Designing an antibody against an Alicyclobacillus metal-dependent transcriptional regulator

The binder covers a patch of short strands, loops and neighbouring helix on a metal-dependent transcriptional regulator from Alicyclobacillus. This surface mixes positively charged side chains with aromatic and other hydrophobic ones. The binder is an antibody Fv, made of heavy and light variable domains. Every structure and every outcome described here is computed, not measured.

Target sequence, which may be one domain of the protein: MPFSPTQEDYLEAIWDLTMRHGYVRVKDVATTLEINSSAVSKMIEKLHKDGIVERRRYMGFRMTPDGYQRGQKLHERRTVIKAFLERMELDSSDTVHQTVEGVEHYVSDEVLNNMRHFLDFIQLHPQWWEQYRNWRKFDNVQNEDVQNDESFNP

Starting binder: VH: QVQLQQSGAELARPGASVKLSCKASGYTFTKYNINWVKQRTGQGLEWIGEIEPSTGKIYYNEKFKGKATLTADKSSSTAYMQLSSLTSEDSAVYFCTRIGDNIEDDTFQFDYWGQGTLVTVSA VL: QAVVTQESALTTSPGETVTLTCRSSTGAVTDRRNANWVQEKPDHLFTGLIGGTSNRVPGVPARFSGSLIGDKAALTITGAQTEDEAIYFCALLLEGTIVFGGGTKLTVL

Backbone model:
Amino acid sequence: MPFSPTQEDYLEAIWDLTMRHGYVRVKDVATTLEINSSAVSKMIEKLHKDGIVERRRYMGFRMTPDGYQRGQKLHERRTVIKAFLERMELDSSDTVHQTVEGVEHYVSDEVLNNMRHFLDFIQLHPQWWEQYRNWRKFDNVQNEDVQNDESFNP
Amino acid sequence: QVQLQQSGAELARPGASVKLSCKASGYTFTKYNINWVKQRTGQGLEWIGEIEPSTGKIYYNEKFKGKATLTADKSSSTAYMQLSSLTSEDSAVYFCTRIGDNIEDDTFQFDYWGQGTLVTVSA
Amino acid sequence: QAVVTQESALTTSPGETVTLTCRSSTGAVTDRRNANWVQEKPDHLFTGLIGGTSNRVPGVPARFSGSLIGDKAALTITGAQTEDEAIYFCALLLEGTIVFGGGTKLTVL
């Protein structure tokens, strides 16, 4: 059964928190996702009914084996998208982060697989990747050279 | 202004049953869980169990399964505990206590306590 | 079976700081054990003080604080008062069961 983008955000947060802490508290998810605890509690109950998390009274909750597998898939998706965007050498790490958050829910398995293949290709073909990087830098160097040429014109 | 008002003292014979009540006021009964605790004279506390009034879900101390039965009536905002097959070991003061909001923190507090109900079992 | 252990008795004086401890036979007391502290005064007057290790129940004086010290939960009374003379119970959440300690009788002289 597919998850909504909101459910995926919960799964990714819970997966990450489970990996780091074992059991996860409602307030930890609320802080991570910047939402109120009552909304988190309602979603956790739904995920519990769907067999995605298991709840231990007053100790919090953690992913079931099924939940863990689904969360791991989402984490791997995020990793591929992040790696792809990092190859674009964007202005800042904040830009990469914001872009991943904005698009990850809409990246189909087909798109993700093609992103993965592209990353494999450029790793196996460094001369091709170097040509692309040099082409991209040409605009910056050309703008600097034009400015310097004006300085030297007689 | 949160109050837990417990029913009066009980005198019972061995083998009988008694039903204790704990009437809540000053808050929304279904938002907070009720716990029951036993204290024998000059001794410490034993946790009996917890009931969620919203769902009817009950958590028992294994020691008290078969001895205690917890129920709650949403319409009267009252929690109940029935003690069955009474013996002299059941003579004690029994308390109800409220668990504070445990959903937001996944924690608990015993915040408000009833005044206790003395149960005396004698031939 | 899990045992929760507290000092049986402690004596302090008005104005002094006293710390009561609470430990588990099954390992360190972490904030996941949900330490609770409850005060019993004469005539079975129970008052909740602390839950979730460090969260004061509303209306509890600020001189009561809860914390973790080493492998134990702790209740600290900063500036003890004569009315603080009471029995103090801790309770821990141990594998889904709430387990009380034996209680500490605090005397304030």

Residues are numbered sequentially along each chain, without an antibody numbering scheme. In the starting model, target Tyr58 is surrounded by heavy Asn33, Glu50, Ile99 and Phe108 and light Leu93. Heavy Glu50 also forms a salt bridge with target Arg57, and heavy Asp106 forms one with target Arg55. Each candidate is made from the running best, initially this starting design, and compared with it.

1. Is the combination of heavy Thr55Ser, heavy Asp101Tyr and light Asn34Gln a predicted upgrade? Yes, an upgrade, and it becomes the running best. In CDR-H3, Asp101 has no steady target contact, whereas Tyr101 packs against target Tyr58. In CDR-L1, Asn34 only grazes that tyrosine, while the longer Gln34 hydrogen-bonds to its backbone. Heavy position 55, in CDR-H2, stays out of contact. Salt bridges also appear from light Asp31 to target Lys27 and from light Arg32 to target Asp28. One aromatic ring against another is a plausible benefit, but this candidate cannot separate the edits.

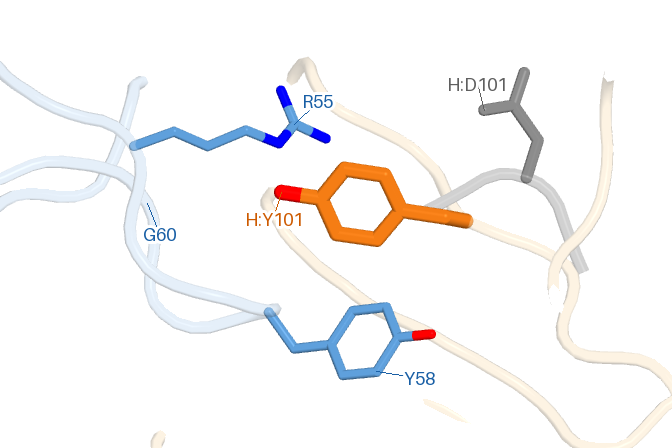
Heavy Asp101Tyr near target Arg55, Tyr58 and Gly60, with the old binder laid onto the new pose, the old side chain gray, the new one orange and target residues blue. These views use one predicted model apiece and draw its polar contacts as dashes; the text goes by what most predictions agree on, which may be fewer bonds.

2. True or false: heavy Phe108Tyr, light Ala28Glu and light Thr97Gln would together cost the binder some of its predicted binding. True, predicted binding is lost, and the edits are dropped. Phe108, in CDR-H3, packs against target Tyr58 in the running best, while the two light positions make no steady contact. The candidate has no reliable pose, so its contacts cannot be read. An added hydroxyl may fit poorly beside Tyr58, though either light edit could also be responsible.

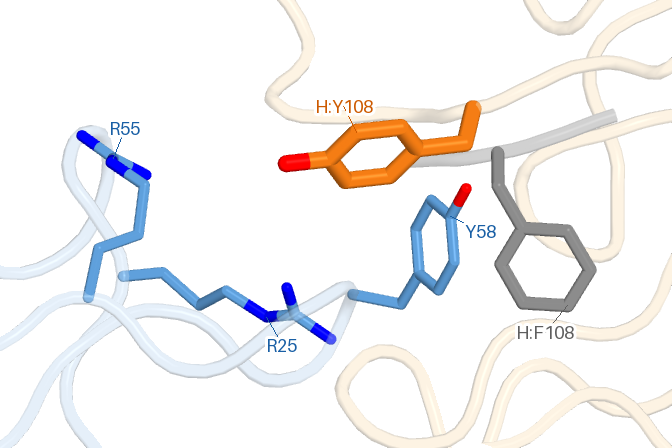
Heavy Phe108Tyr, shown with target Arg25, Arg55 and Tyr58.

3. Gain, loss or no change in predicted binding from heavy Tyr101Phe? No real change, so Tyr101 stays. Phenylalanine packs against target Tyr58 just as tyrosine does. Because this edit removes only the hydroxyl, that group appears to add little here.

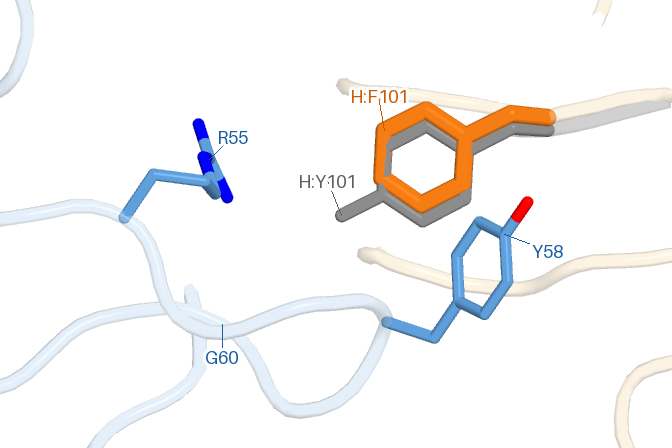
Heavy Tyr101Phe, shown with target Arg55, Tyr58 and Gly60.

4. Is predicted binding preserved, improved or reduced following heavy Ile103Asp and Asp106Thr? Improved, and both CDR-H3 edits are carried forward. Ile103 packs against target Arg55, whereas Asp103 only brushes Arg55 and Val26. Asp106, by now hydrogen-bonded to the backbone of target Val26 and resting on Gly60, gives way to a threonine that packs against target Arg25, Tyr58 and Met59 and hydrogen-bonds to the Tyr58 backbone. Light Asp31 loses its salt bridge with target Lys27. Threonine's methyl group and hydroxyl may suit this partly hydrophobic spot, while the loop keeps a negative charge near the target's arginines.

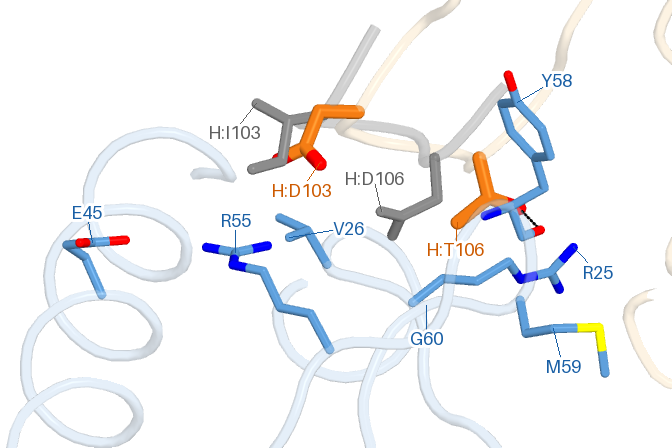
Heavy Asp106Thr and Ile103Asp, with target residues including Arg25, Val26, Arg55, Tyr58 and Met59.

5. In which direction do heavy Glu52Phe and light Arg33Asn, Leu93Phe and Gly96Asp push predicted binding? Upward, giving a new running best. In CDR-L3, Leu93 packs only against target Tyr58, but the larger Phe93 spans Arg57, Tyr58 and Met59. Asp96 keeps the glycine's backbone hydrogen bond to target Arg57 and adds a salt bridge with Arg56. Heavy position 52 and light position 33 have no steady contact before or after. Elsewhere, heavy Asn33 hydrogen-bonds to target Tyr58, heavy Glu104 meets target Lys27 and light Arg32 meets target Met59, while heavy Thr106 lets go of Tyr58. Broader packing and charge pairing are likely explanations, although neither is tested alone.

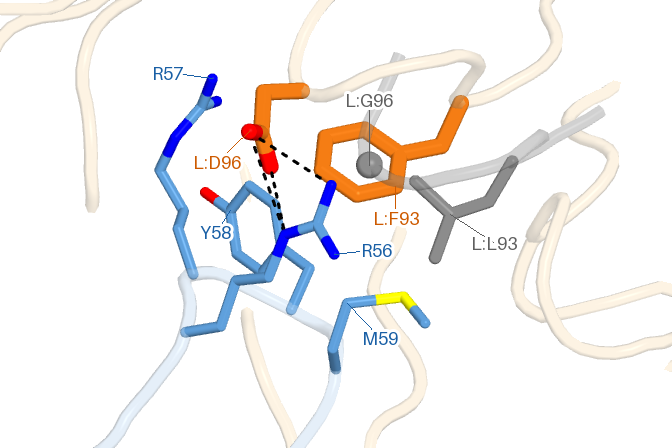
Light Leu93Phe and Gly96Asp, shown with target Arg56, Arg57, Tyr58 and Met59.

6. Is heavy Tyr101Ala a predicted upgrade? No, a large downgrade, and Tyr101 is kept. Alanine cannot reach target Tyr58, and the effect spreads along CDR-H3. Heavy Asp103 loses the salt bridge it has formed with target Arg55, and heavy Glu104 loses its packing and backbone hydrogen bond with target Lys27. Heavy Thr106 regains contact with Tyr58, evidently too little to compensate. Taken with the tolerated phenylalanine, this suggests that a ring at position 101 both grips Tyr58 and holds the loop in place.

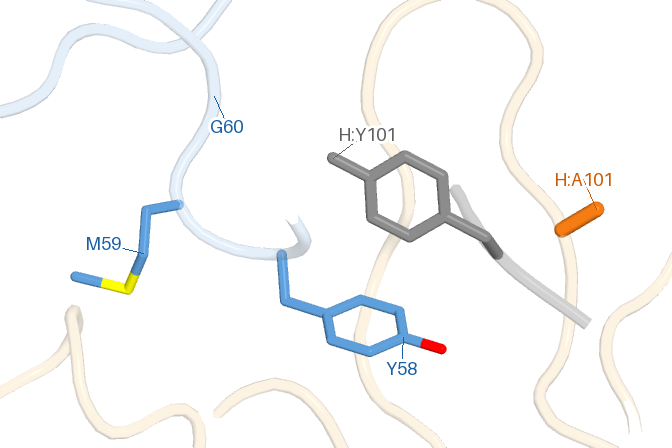
Heavy Tyr101Ala, shown with target Tyr58, Met59 and Gly60.

7. True or false: light Gln34Asn would cost the binder some of its predicted binding. False; it gains predicted binding and becomes the running best. Restoring the original asparagine gives up the hydrogen bond to the backbone of target Tyr58 and leaves only a glancing contact. Meanwhile, light Arg32 gains packing against target Arg25. The shorter side chain may let CDR-L1 settle better, though the contacts explain the gain only in part. A hydrogen bond in a model is not automatically worth keeping.

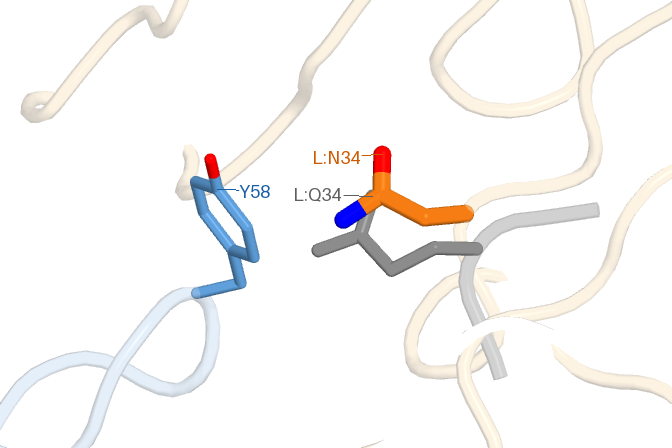
Light Gln34Asn, shown with target Tyr58.

8. Gain, loss or no change in predicted binding from heavy Ile34Met, Gln109Lys and Phe110Leu? No change to speak of, and the running best stands. Position 34 lies in CDR-H1 and the others in CDR-H3, and none makes steady target contact with either side chain. Heavy Phe52 picks up packing against target Tyr58, without an evident benefit.

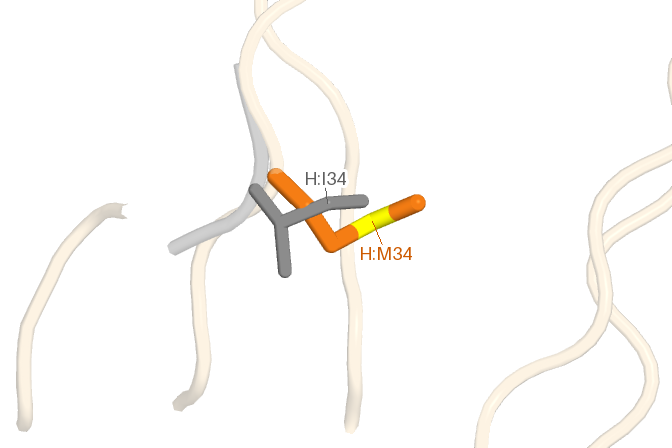
Heavy Ile34Met, with no target residue close enough to be drawn.

9. Is predicted binding preserved, improved or reduced following heavy Ile34Met, heavy Gln109Lys and light Thr97Val? Preserved, and the edits are not adopted. The heavy positions again make no steady contact. In CDR-L3, valine grazes target Arg57 just as the similarly shaped threonine does, so exchanging a hydroxyl for a methyl seems to matter little at this edge.

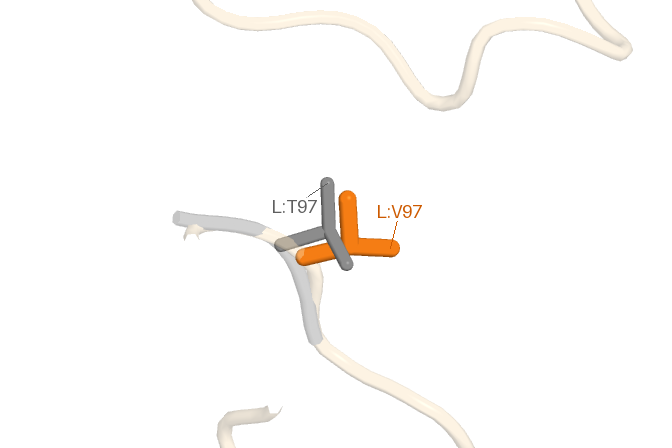
Light Thr97Val, with no target residue near enough to appear.

10. In which direction do heavy Tyr59Phe, heavy Asp105Asn, light Asp31Ser and light Phe93Leu push predicted binding? Downward, so all are discarded. The heavy edits keep their packing, position 59 against target Arg57 and position 105 against target Lys27. Light Ser31, however, cannot maintain the salt bridge that Asp31 now makes with target Arg25. Light Leu93 only skims target Arg57, Tyr58 and Met59, where phenylalanine packs firmly, and light Arg32 loses its packing against Arg25. The loss probably reflects thinner packing, the removal of negative charge from a positive surface, or both.

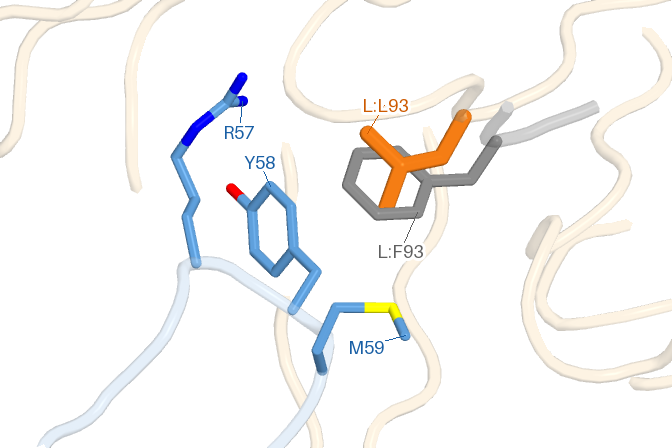
Light Phe93Leu, shown with target Arg57, Tyr58 and Met59.

11. Is the combination of heavy Ile34Met, heavy Pro53Ile and light Thr97Val a predicted upgrade? No, more of a sidegrade, and it is set aside. Neither heavy position 34 nor position 53, in CDR-H2, holds the target before or after, and light position 97 loses its faint touch on target Arg57. Heavy Phe52 again reaches target Tyr58 to no clear advantage.

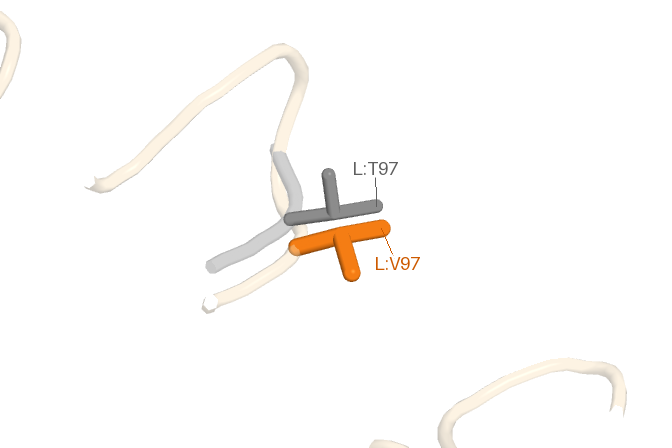
Light Thr97Val, with no target residue within drawing distance.

12. True or false: light Leu94Phe would cost the binder some of its predicted binding. False; predicted binding is retained, though without a gain, so Leu94 stays. Although it adjoins Phe93 in CDR-L3, position 94 makes no steady contact with either side chain. Heavy Phe52 gains packing against target Tyr58, while light Arg32 loses it against target Tyr23. An extra ring seems to offer little where it does not meet the target.

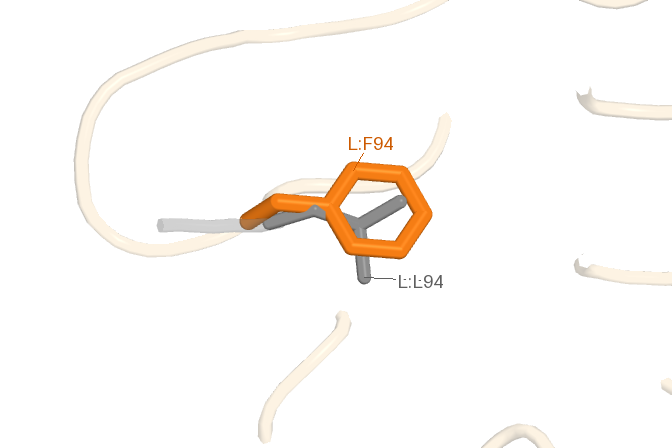
Light Leu94Phe, with no target residue close enough to be shown.

13. Gain, loss or no change in predicted binding from heavy Asp105Thr and Thr106Lys? A large loss, and neither edit is kept. In the running best, Asp105 packs against target Lys27, and Thr106 against target Arg25 and Met59. The candidate yields no dependable pose. Removing an acid and adding a long, positive side chain beside a lysine and an arginine could cause repulsion or crowding, but that remains an inference.

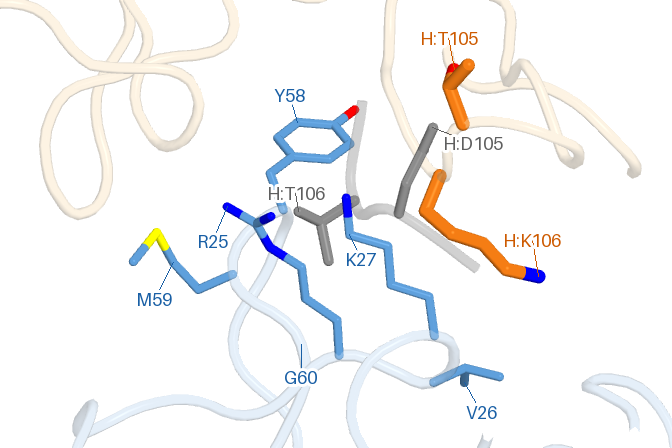
Heavy Thr106Lys and Asp105Thr, laid onto the earlier design's pose, with target residues including Arg25, Lys27 and Met59.

14. Is predicted binding preserved, improved or reduced following heavy Phe110Leu and light Asn55Lys? Preserved, leaving the running best as it is. Neither position, in CDR-H3 and CDR-L2 respectively, makes steady target contact before or after. An added positive charge appears tolerable when it lies off the interface.

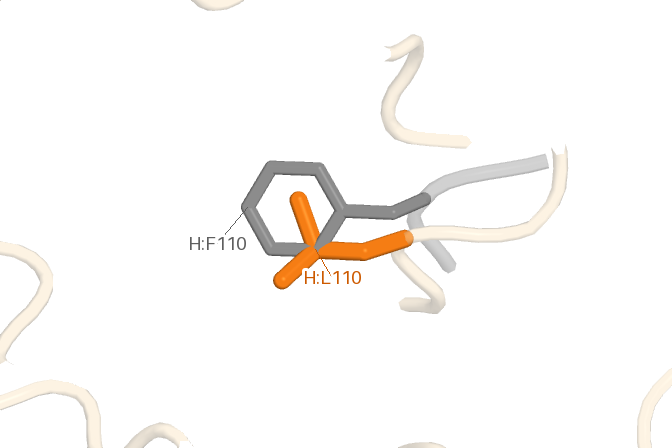
Heavy Phe110Leu, with no target residue near enough to be drawn.

15. In which direction do heavy Asp105Tyr, light Arg32Gln and light Asp96Glu push predicted binding? Downward, and they are dropped. Heavy Tyr105 still packs against target Lys27, though without the aspartate's charge, and light Glu96 keeps the salt bridge with target Arg56 and the backbone hydrogen bond to Arg57. The larger change is at light position 32. Arginine hydrogen-bonds to the backbones of target Tyr23 and Met59 and packs against Tyr23 and Arg25, whereas glutamine merely rests on Met59. Those contacts may outweigh the repulsion between the two arginines, although the other edits could share the blame.

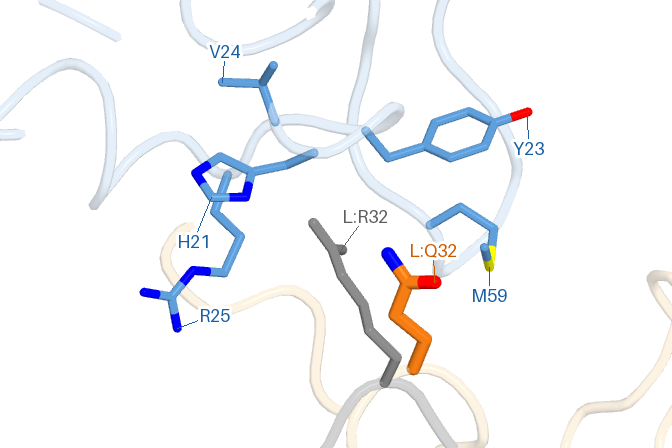
Light Arg32Gln, with target residues including Tyr23, Arg25 and Met59.

16. Is the combination of heavy Tyr59Asp, Tyr101Val and Asp103Tyr with light Asp31Leu a predicted upgrade? No, a large downgrade, and the running best is unchanged. No trustworthy pose emerges. The edits remove the rings that pack against target Arg57 and Tyr58, along with the acids that pair with target Arg55 and Arg25. Losing the ring at heavy position 101 might suffice, given the alanine result, but these effects cannot be separated.

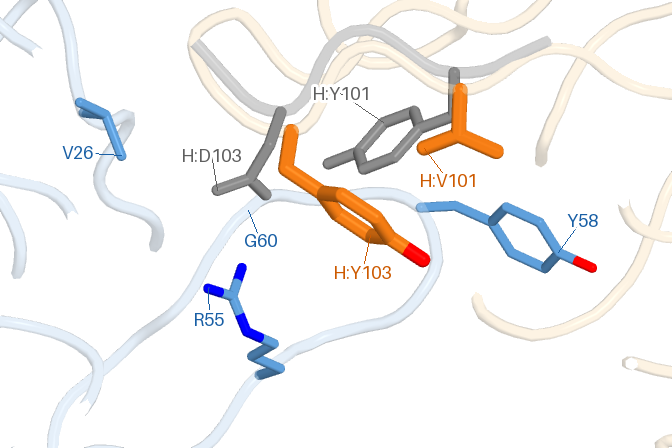
Heavy Asp103Tyr and Tyr101Val, shown with target Val26, Arg55, Tyr58 and Gly60.

The overall best is candidate 7, predicted to bind far better than the start, with a moderately confident interface. It carries heavy Glu52Phe, Thr55Ser, Asp101Tyr, Ile103Asp and Asp106Thr, and light Arg33Asn, Leu93Phe and Gly96Asp.

Final binder: VH: QVQLQQSGAELARPGASVKLSCKASGYTFTKYNINWVKQRTGQGLEWIGEIFPSSGKIYYNEKFKGKATLTADKSSSTAYMQLSSLTSEDSAVYFCTRIGYNDEDTTFQFDYWGQGTLVTVSA VL: QAVVTQESALTTSPGETVTLTCRSSTGAVTDRNNANWVQEKPDHLFTGLIGGTSNRVPGVPARFSGSLIGDKAALTITGAQTEDEAIYFCALFLEDTIVFGGGTKLTVL

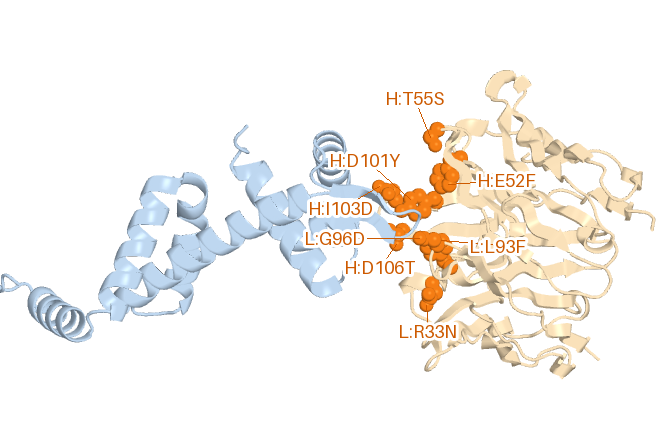
The whole final complex, with the target pale blue, the binder pale orange and side chains that differ from the start as orange spheres.

The predictions favor a binder that encloses target Tyr58 with hydrophobic side chains. The clearest need is an aromatic ring at heavy position 101, where tyrosine and phenylalanine perform alike. Heavy Ile99 and Phe108 and light Phe93 complete the enclosure, while heavy Asn33 and Glu50 supply hydrogen bonds. Heavy Phe52 and Tyr59 pack against neighbouring target Arg57.

Around this centre, the favored design pairs acids with the target's arginines: heavy Glu50 with Arg57, heavy Asp103 with Arg55, light Asp96 with Arg56 and light Asp31 with Arg25. Heavy Glu104 and Asp105 lie against target Lys27, a compact threonine fits heavy position 106, and light Arg32 reaches the target backbone. Support for these comes from modelled contacts and grouped edits, so it is less direct than the single-edit preference for asparagine over glutamine at light position 34.

The predictions argue against shrinking heavy position 101 and, more tentatively, against shrinking light position 93, replacing light Arg32, stripping away the interface acids or putting lysine at heavy position 106. Edits confined to positions with little or no target contact mostly leave predicted binding where it is.